The target is a DUF4926 domain-containing protein from Cyanophyceae.

Target sequence: MNETIKLLDVVALTEDLPEVNLYRGQVGTIVEILAGGKAFEVEFCDPSGRTYESLGLQPEQFIVLYFAPVSRAYSSFQVNEPR

Starting binder: NKDFVRVLIKYGKRFLSLSPEEIRKYSPENLRDIIEKFEAAEAFAEEEDREEFLEVKRRVRSIIEALLQ

Modelled complex:
């Protein structure tokens, strides 16, 4: 089920991309929807929020992490709880 | 989750600097998704980032509300 990937969804790579020094499990954020929803620009940031890589990815190259609004790893229905 | 709050601060500042041409690329649904993410992330804004996050959120929300009018 690969739909409803939205701006600012948090994602994790499911494959290594050594050419750009990114590896499976690294976390990024969707910052642009491309190709009518078939590709996505993902920014990878260091802990201070500074972007160190940004590139277009296809949905098969990442998974959406369920943190919010609908799914935190622990609380699946707290989408509107944060305020 | 702290990293996400800081990413949203950075994204929000970038959004606030967009030109009218760049803003036209956003659909109403895109704009609503942006607000929803800021709302959802507020609970994760820790003390050192919280004031900055709320100010950026306020400014982003104000612009988006004007665009959706």
């Amino acid at each position: 089920m690969n739909e409803t990937i939205k701006l600012l969804d948090v994602v994790a790579l499911t494959e290594d991309l050594p050419e750009v020094n990114l590896y499976r499990g690294q976390v990024g954020t969707i910052v642009e929807i491309l190709a009518g929803g078939k590709a996505f620009e993902v920014e990878f940031c260091d802990p201070s929020g500074r972007t160190y890589e940004s590139l277009g990815l296809q949905p098969e190259q990442f998974i959406v992490l369920y943190f919010a609004p609908v799914s935190r790893a622990y609380s699946s229905f707290q989408v509107n709880e944060p305020r | 989750n702290k990293d996400f709050v800081r990413v949203l601060i950075k994204y929000g500042k970038r959004f606030l600097s967009l030109s009218p041409e760049e803003i036209r690329k956003y659909s109403p649904e895109n704009l609503r998704d942006i607000i929803e993410k800021f709302e959802a992330a507020e609970a994760f804004a820790e003390e050192e980032d919280r004031e900055e996050f709320l100010e950026v959120k306020r400014r982003v929300r104000s612009i988006i509300e004007a665009l959706l009018q």

Every structure and every effect on binding described here comes from computational prediction, and none has been measured.

Candidate 1 makes the mutations D3E, F4A, K10E and N30S in the starting binder, which has no reliable pose and so no contacts to assign. It scores below the start. Its own placement is just as uncertain, leaving no structural explanation for the drop.

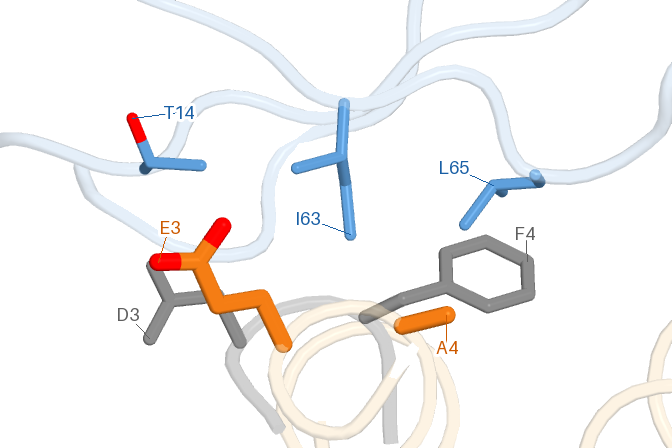
D3E and F4A near target T14, I63 and L65, with the old binder overlaid on the new pose; old side chains are gray, new ones orange and target residues blue. In every panel, a dashed line is a polar contact in that particular model; a bond that most other predictions lack is treated as absent in the text.

Candidate 2 tries N30R, A40S and E42R, all in the third helix of the same unplaced binder. Predicted affinity decreases. Again no dependable pose emerges, and the start remains the running best.

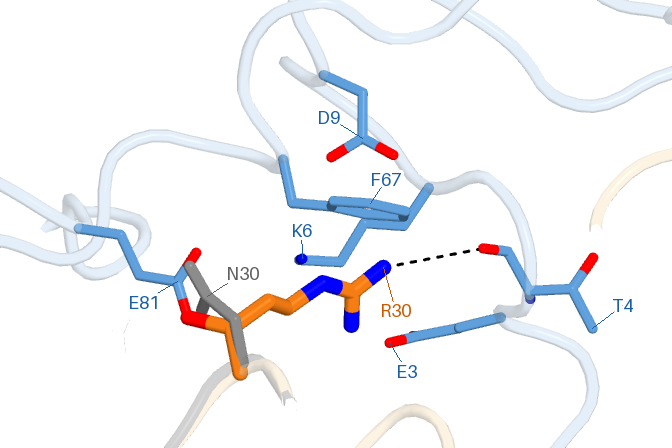
N30R near target K6, D9 and F67, with the old binder overlaid on the new pose.

Candidate 3 makes just D3W, replacing a first-helix aspartate with no known partner. This is predicted to boost binding greatly, and it becomes the running best. The binder now has a defined position, with W3 lying against target V10, V27 and P47. A broad indole ring can cover this nonpolar patch as a small, charged aspartate cannot, so it probably serves as an anchor.

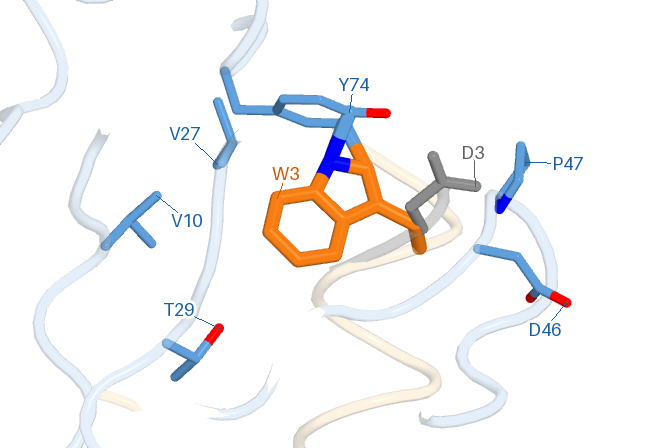
D3W with target V10, V27 and P47.

Candidate 4 combines N1P, W3F, N30K and K37L. Binder N1 has no lasting contact, W3 covers its patch, N30 rests on target L7, and K37 lies along target L8 and D9, forming a salt bridge with the latter. The result scores far below the running best, and the pose becomes unreliable. Shrinking the anchor and removing the lysine's charge are both plausible causes.

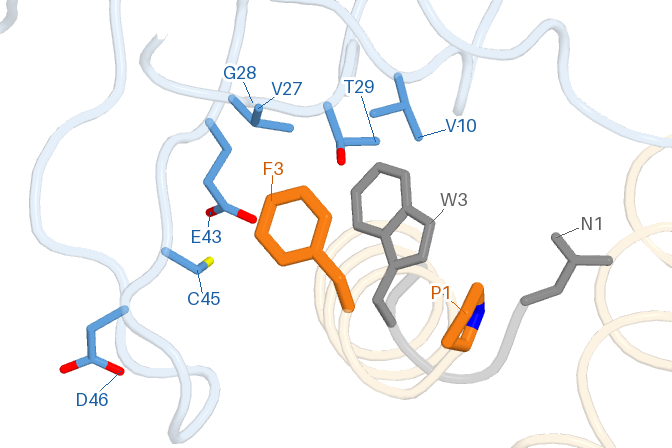
W3F and N1P with target V10, V27 and T29.

Candidate 5 brings N1M, F4Y, Y11F and A43V. Binder F4 touches target V10, and Y11 touches target L8 and V31, while N1 and A43 have no regular partners. Predicted affinity increases, and all four mutations carry forward. Y4 keeps V10, reaches target F67 and hydrogen-bonds to the backbone of target L8. M1 also meets F67, F11 keeps the tyrosine's partners, and V43 stays off the interface. Adding a hydrogen bond while keeping a ring is an appealing explanation, though the credit belongs to the group.

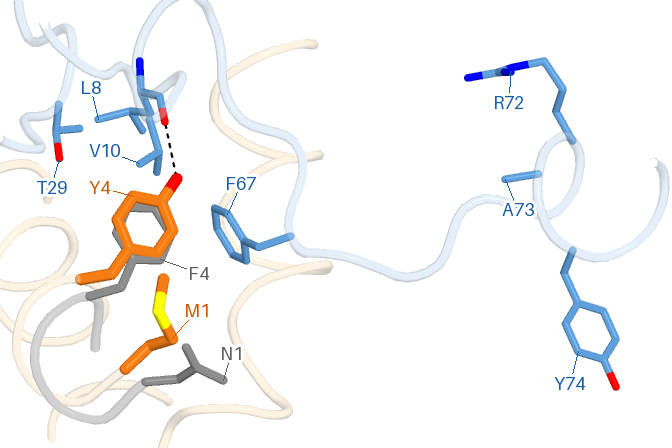
F4Y and N1M with target L8, V10 and F67.

Candidate 6 introduces R6Y, K10Y, N30D and F38D. Binder R6 hydrogen-bonds to the backbone of target S48, and K10 to target T51 and the backbone of G49; N30 and F38 lean on target L7 and L8, respectively. This is a much poorer predicted binder, and its pose shifts. Y6 lies against S48 and G49, Y10 only grazes G49, D30 is left with faint contacts, and D38 has none that persist. The lost hydrogen bonds suggest that this target loop suits flexible donors better than rings.

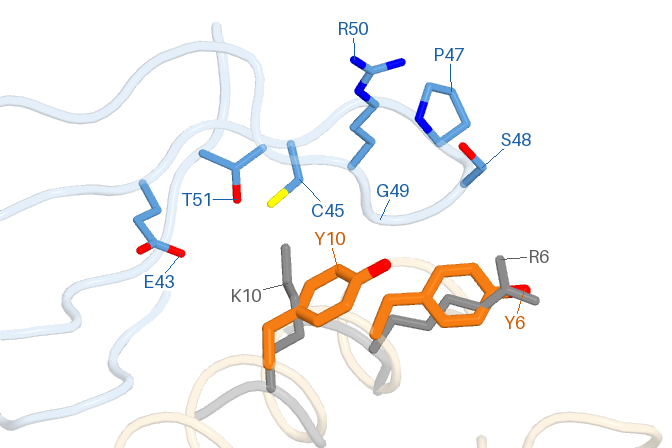
K10Y and R6Y with target S48, G49 and T51.

Candidate 7 carries K10R, A40M and E52D. Binder K10 has its hydrogen bonds to target G49 and T51, whereas A40 and E52 make no consistent contact. The combination is computed to be favorable and becomes the running best. R10 preserves those bonds and adds a salt bridge to target E43, although binder V7 loses touch with target C45. M40 reaches target F67, A68 and P69, and D52 stays clear. Either the new charge pair or the extra nonpolar coverage could account for the gain.

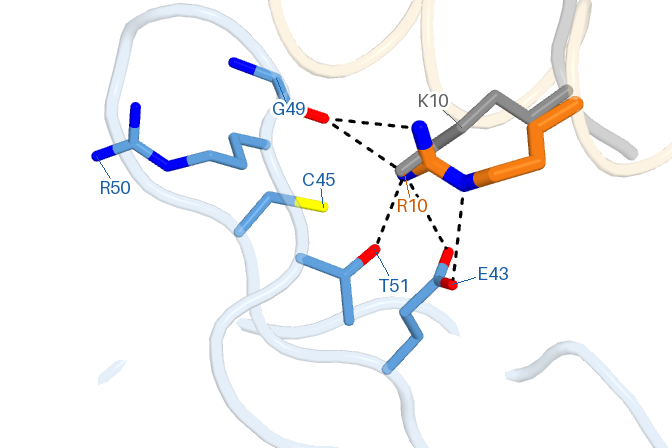
K10R with target E43, G49 and T51.

Candidate 8 makes W3Y, Y4F, N30T and I34L. Binder W3 sits on target V10, V27 and P47; Y4 bonds to the target L8 backbone and touches V10, T29 and F67; N30 and I34 both meet target L7. Predicted affinity decreases sharply. Y3 trades the whole patch for target C45, and F4 retains only V10. T30 hardly reaches L7, while L34 touches both L7 and L8. These conservative-looking swaps probably cost most at the two aromatic positions.

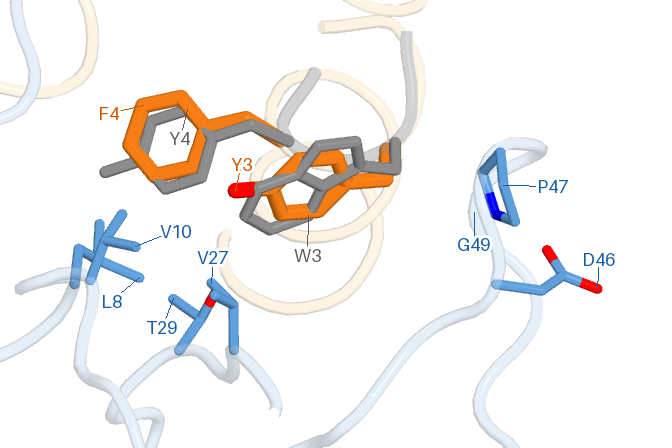
W3Y and Y4F with target L8, V10, V27 and P47.

Candidate 9 changes only R10D, at the arginine that engages target E43, G49 and T51. It scores below the running best. D10 merely brushes G49, and the return of binder V7 to target C45 does not compensate. Aspartate is short, cannot donate those hydrogen bonds and shares the charge of E43, all likely drawbacks here.

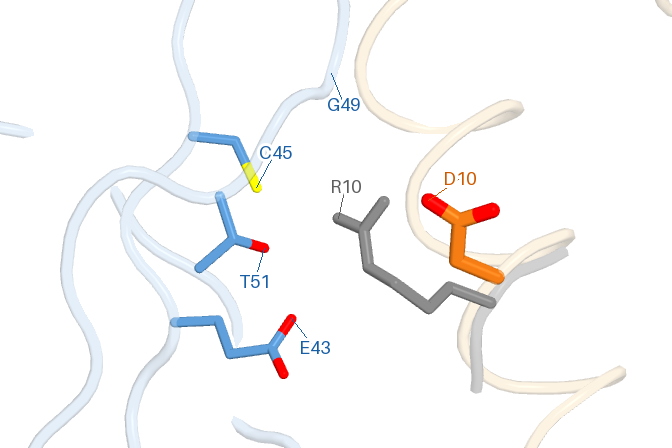
R10D with target E43, G49 and T51.

Candidate 10 tries R6E, L8W, D33R and F44L. Binder R6 bonds to the target S48 backbone, binder L8 meets the target's own L8, and D33 and F44 rest on target K6 and F67, respectively. The set is predicted to diminish binding severely, and no trustworthy pose remains. Losing a donor, crowding a leucine contact, placing arginine beside lysine and removing a ring could each contribute.

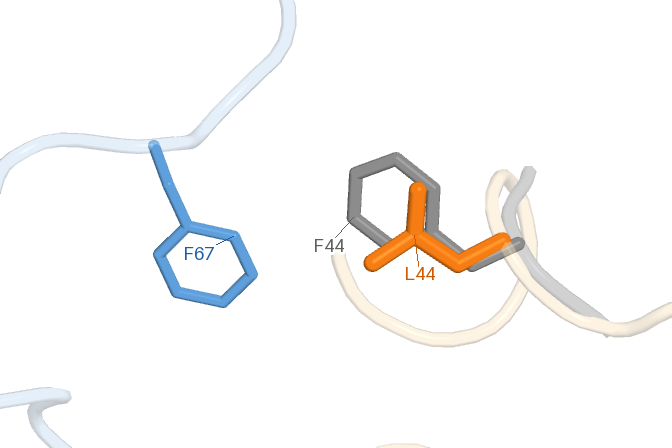
F44L beside target F67, with the variant overlaid on the earlier design's pose.

Candidate 11 combines R10Y, D33I and I34V. Binder R10 holds its polar network around target E43, D33 touches target K6, and I34 touches target L7. The outcome is computed to be strongly unfavorable. Y10 just skims target G49, I33 still meets K6, and the shorter V34 scarcely reaches target L7 and L8. Thinner packing along the third helix may compound the loss of the arginine's bonds.

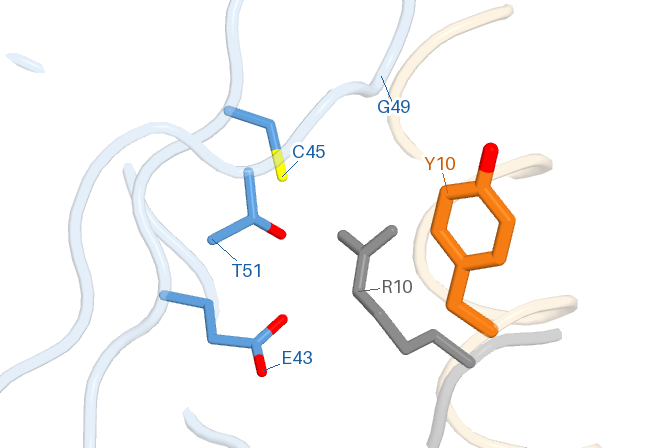
R10Y with target E43, G49 and T51.

Candidate 12 has R6Y, E36Y and F38L. Binder R6 supplies its hydrogen bond to target S48, while E36 and F38 only graze target K6 and L8, respectively. It is a poorer predicted binder. Y6 lies on target S48 and G49 without the bond, and neither Y36 nor L38 keeps a contact. The missing hydrogen bond is the clearest suspect, though it is not tested alone.

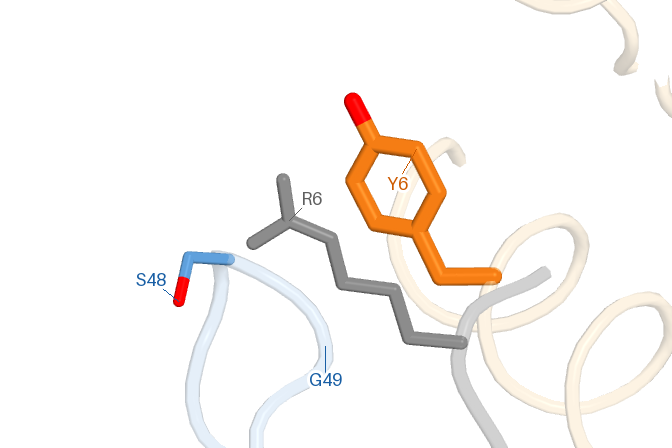
R6Y with target S48 and G49.

Candidate 13 makes W3N, R6Y, R14M and I34P. Binder W3 covers target V10, V27 and P47, R6 bonds to target S48, R14 lightly touches target V31, and I34 rests on target L7. Predicted affinity decreases steeply, and the binder can no longer be placed with confidence. Asparagine offers little nonpolar surface to replace the anchor, and proline may also disrupt the third helix.

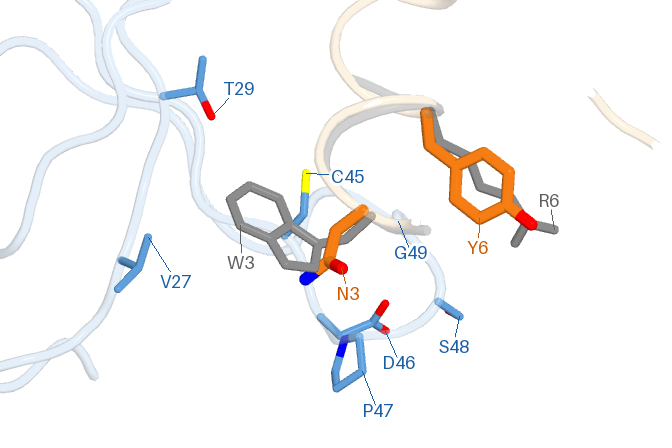
W3N and R6Y with target V27, P47, S48 and G49.

Candidate 14 makes the single mutation R10Q, again where the arginine meets target E43, G49 and T51. This is predicted to diminish binding. Q10 keeps the hydrogen bond to the G49 backbone but loses both the salt bridge and the bond to T51. A neutral donor seems insufficient, suggesting that reach and positive charge matter.

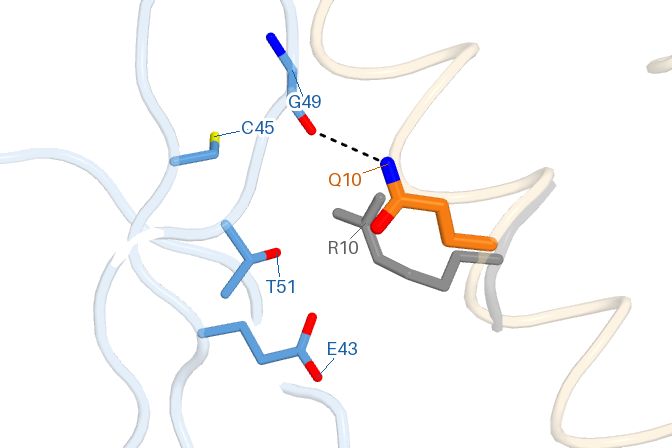
R10Q with target E43, G49 and T51.

Candidate 15 introduces K2N, Y4Q, R10I and K37Q. Binder K2 brushes target P47, Y4 bonds to the target L8 backbone amid nonpolar contacts, and R10 and K37 pair with target E43 and D9, respectively. It scores far below the running best and has no credible pose. Removing both salt bridges along with the tyrosine ring probably leaves too little to hold the binder in place.

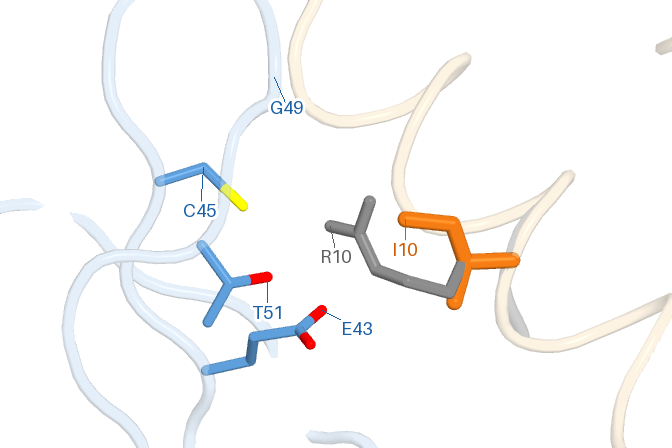
R10I with target E43, G49 and T51, with the variant overlaid on the earlier design's pose.

Candidate 16 combines Y4F, R10Q and K37R, whose original residues bond to the target's L8 backbone, E43 and D9, respectively. The computed effect on binding is highly unfavorable. F4 touches only target V10, and Q10 barely meets target G49 and T51. R37 keeps the salt bridge and adds a hydrogen bond to the target L8 backbone. The drop exceeds that of R10Q alone, plausibly because of the missing tyrosine hydroxyl, although K37R cannot be cleared.

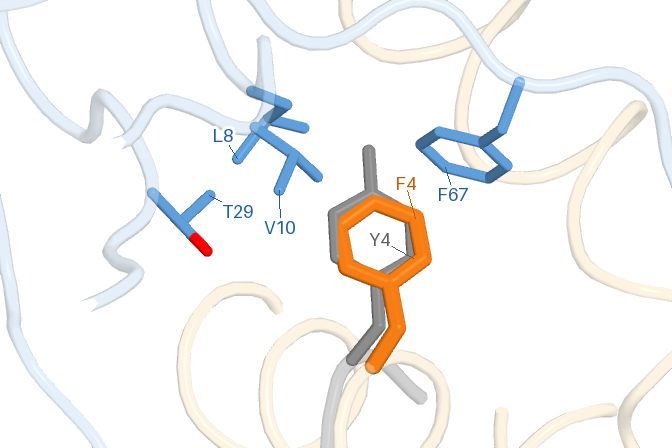
Y4F with target L8, V10, T29 and F67.

Candidate 17 tries K2R, Y4F and R10K. Binder K2 sits at the edge of target P47, Y4 bonds to the target L8 backbone, and R10 engages target E43, G49 and T51. Predicted affinity decreases. R2 has no stable contact, and F4 keeps target V10 and F67 but loses the hydrogen bond and T29. K10 holds G49 and T51 without the salt bridge. Those retained bonds may explain why the loss is milder than in candidate 16.

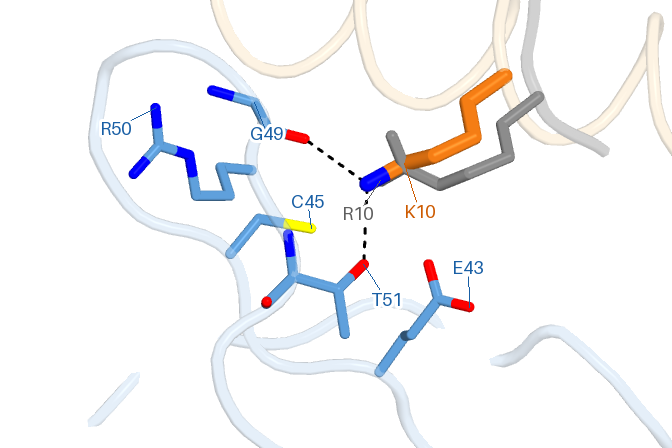
R10K with target E43, G49 and T51.

Candidate 18 changes only F38R, at a phenylalanine that makes glancing contact with target L8. It scores below the running best. R38 has no steady partner on the target, but so small a contact change hardly explains the result. The ring may help support the binder's own helices.

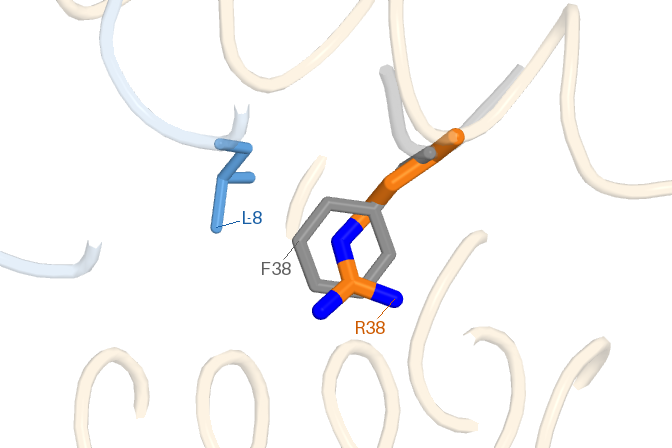
F38R beside target L8.

The best design overall is candidate 7, which scores far above the start and has a confidently predicted interface. It carries N1M, D3W, F4Y, K10R, Y11F, A40M, A43V and E52D.

Final binder: MKWYVRVLIRFGKRFLSLSPEEIRKYSPENLRDIIEKFEMAEVFAEEEDREDFLEVKRRVRSIIEALLQ

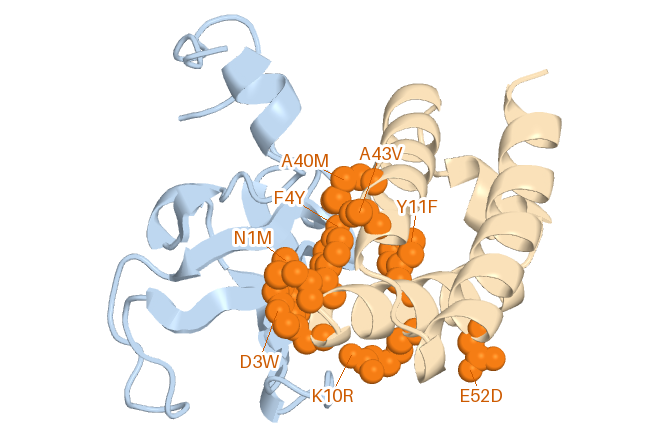
The whole final complex, with the target pale blue, the binder pale orange and side chains that differ from the start as orange spheres.

The predictions favor a binder whose first helix combines aromatic anchors with long, positively charged donors. The clearest preference is tryptophan at position 3, over target V10, V27 and P47. Tyrosine appears best at position 4, where it can pack and also bond to the target L8 backbone. Arginine suits position 10, joining target E43, G49 and T51, and position 6, beside the target S48 backbone.

The supporting contacts are less directly tested. Binder V7, L8 and F11 cover target T29, L8 and V31, while binder Y26, N30 and I34 gather around target L7. Binder D33 meets target K6, and a positive side chain at position 37 pairs with target D9. Nonpolar residues at binder positions 1, 40 and 44 surround target F67.

The predictions argue against acidic or neutral replacements at position 10 and against arginine at position 38. Smaller residues at position 3, loss of the hydroxyl at position 4 and tyrosine at position 6 also look best avoided, though each was tried only alongside other mutations.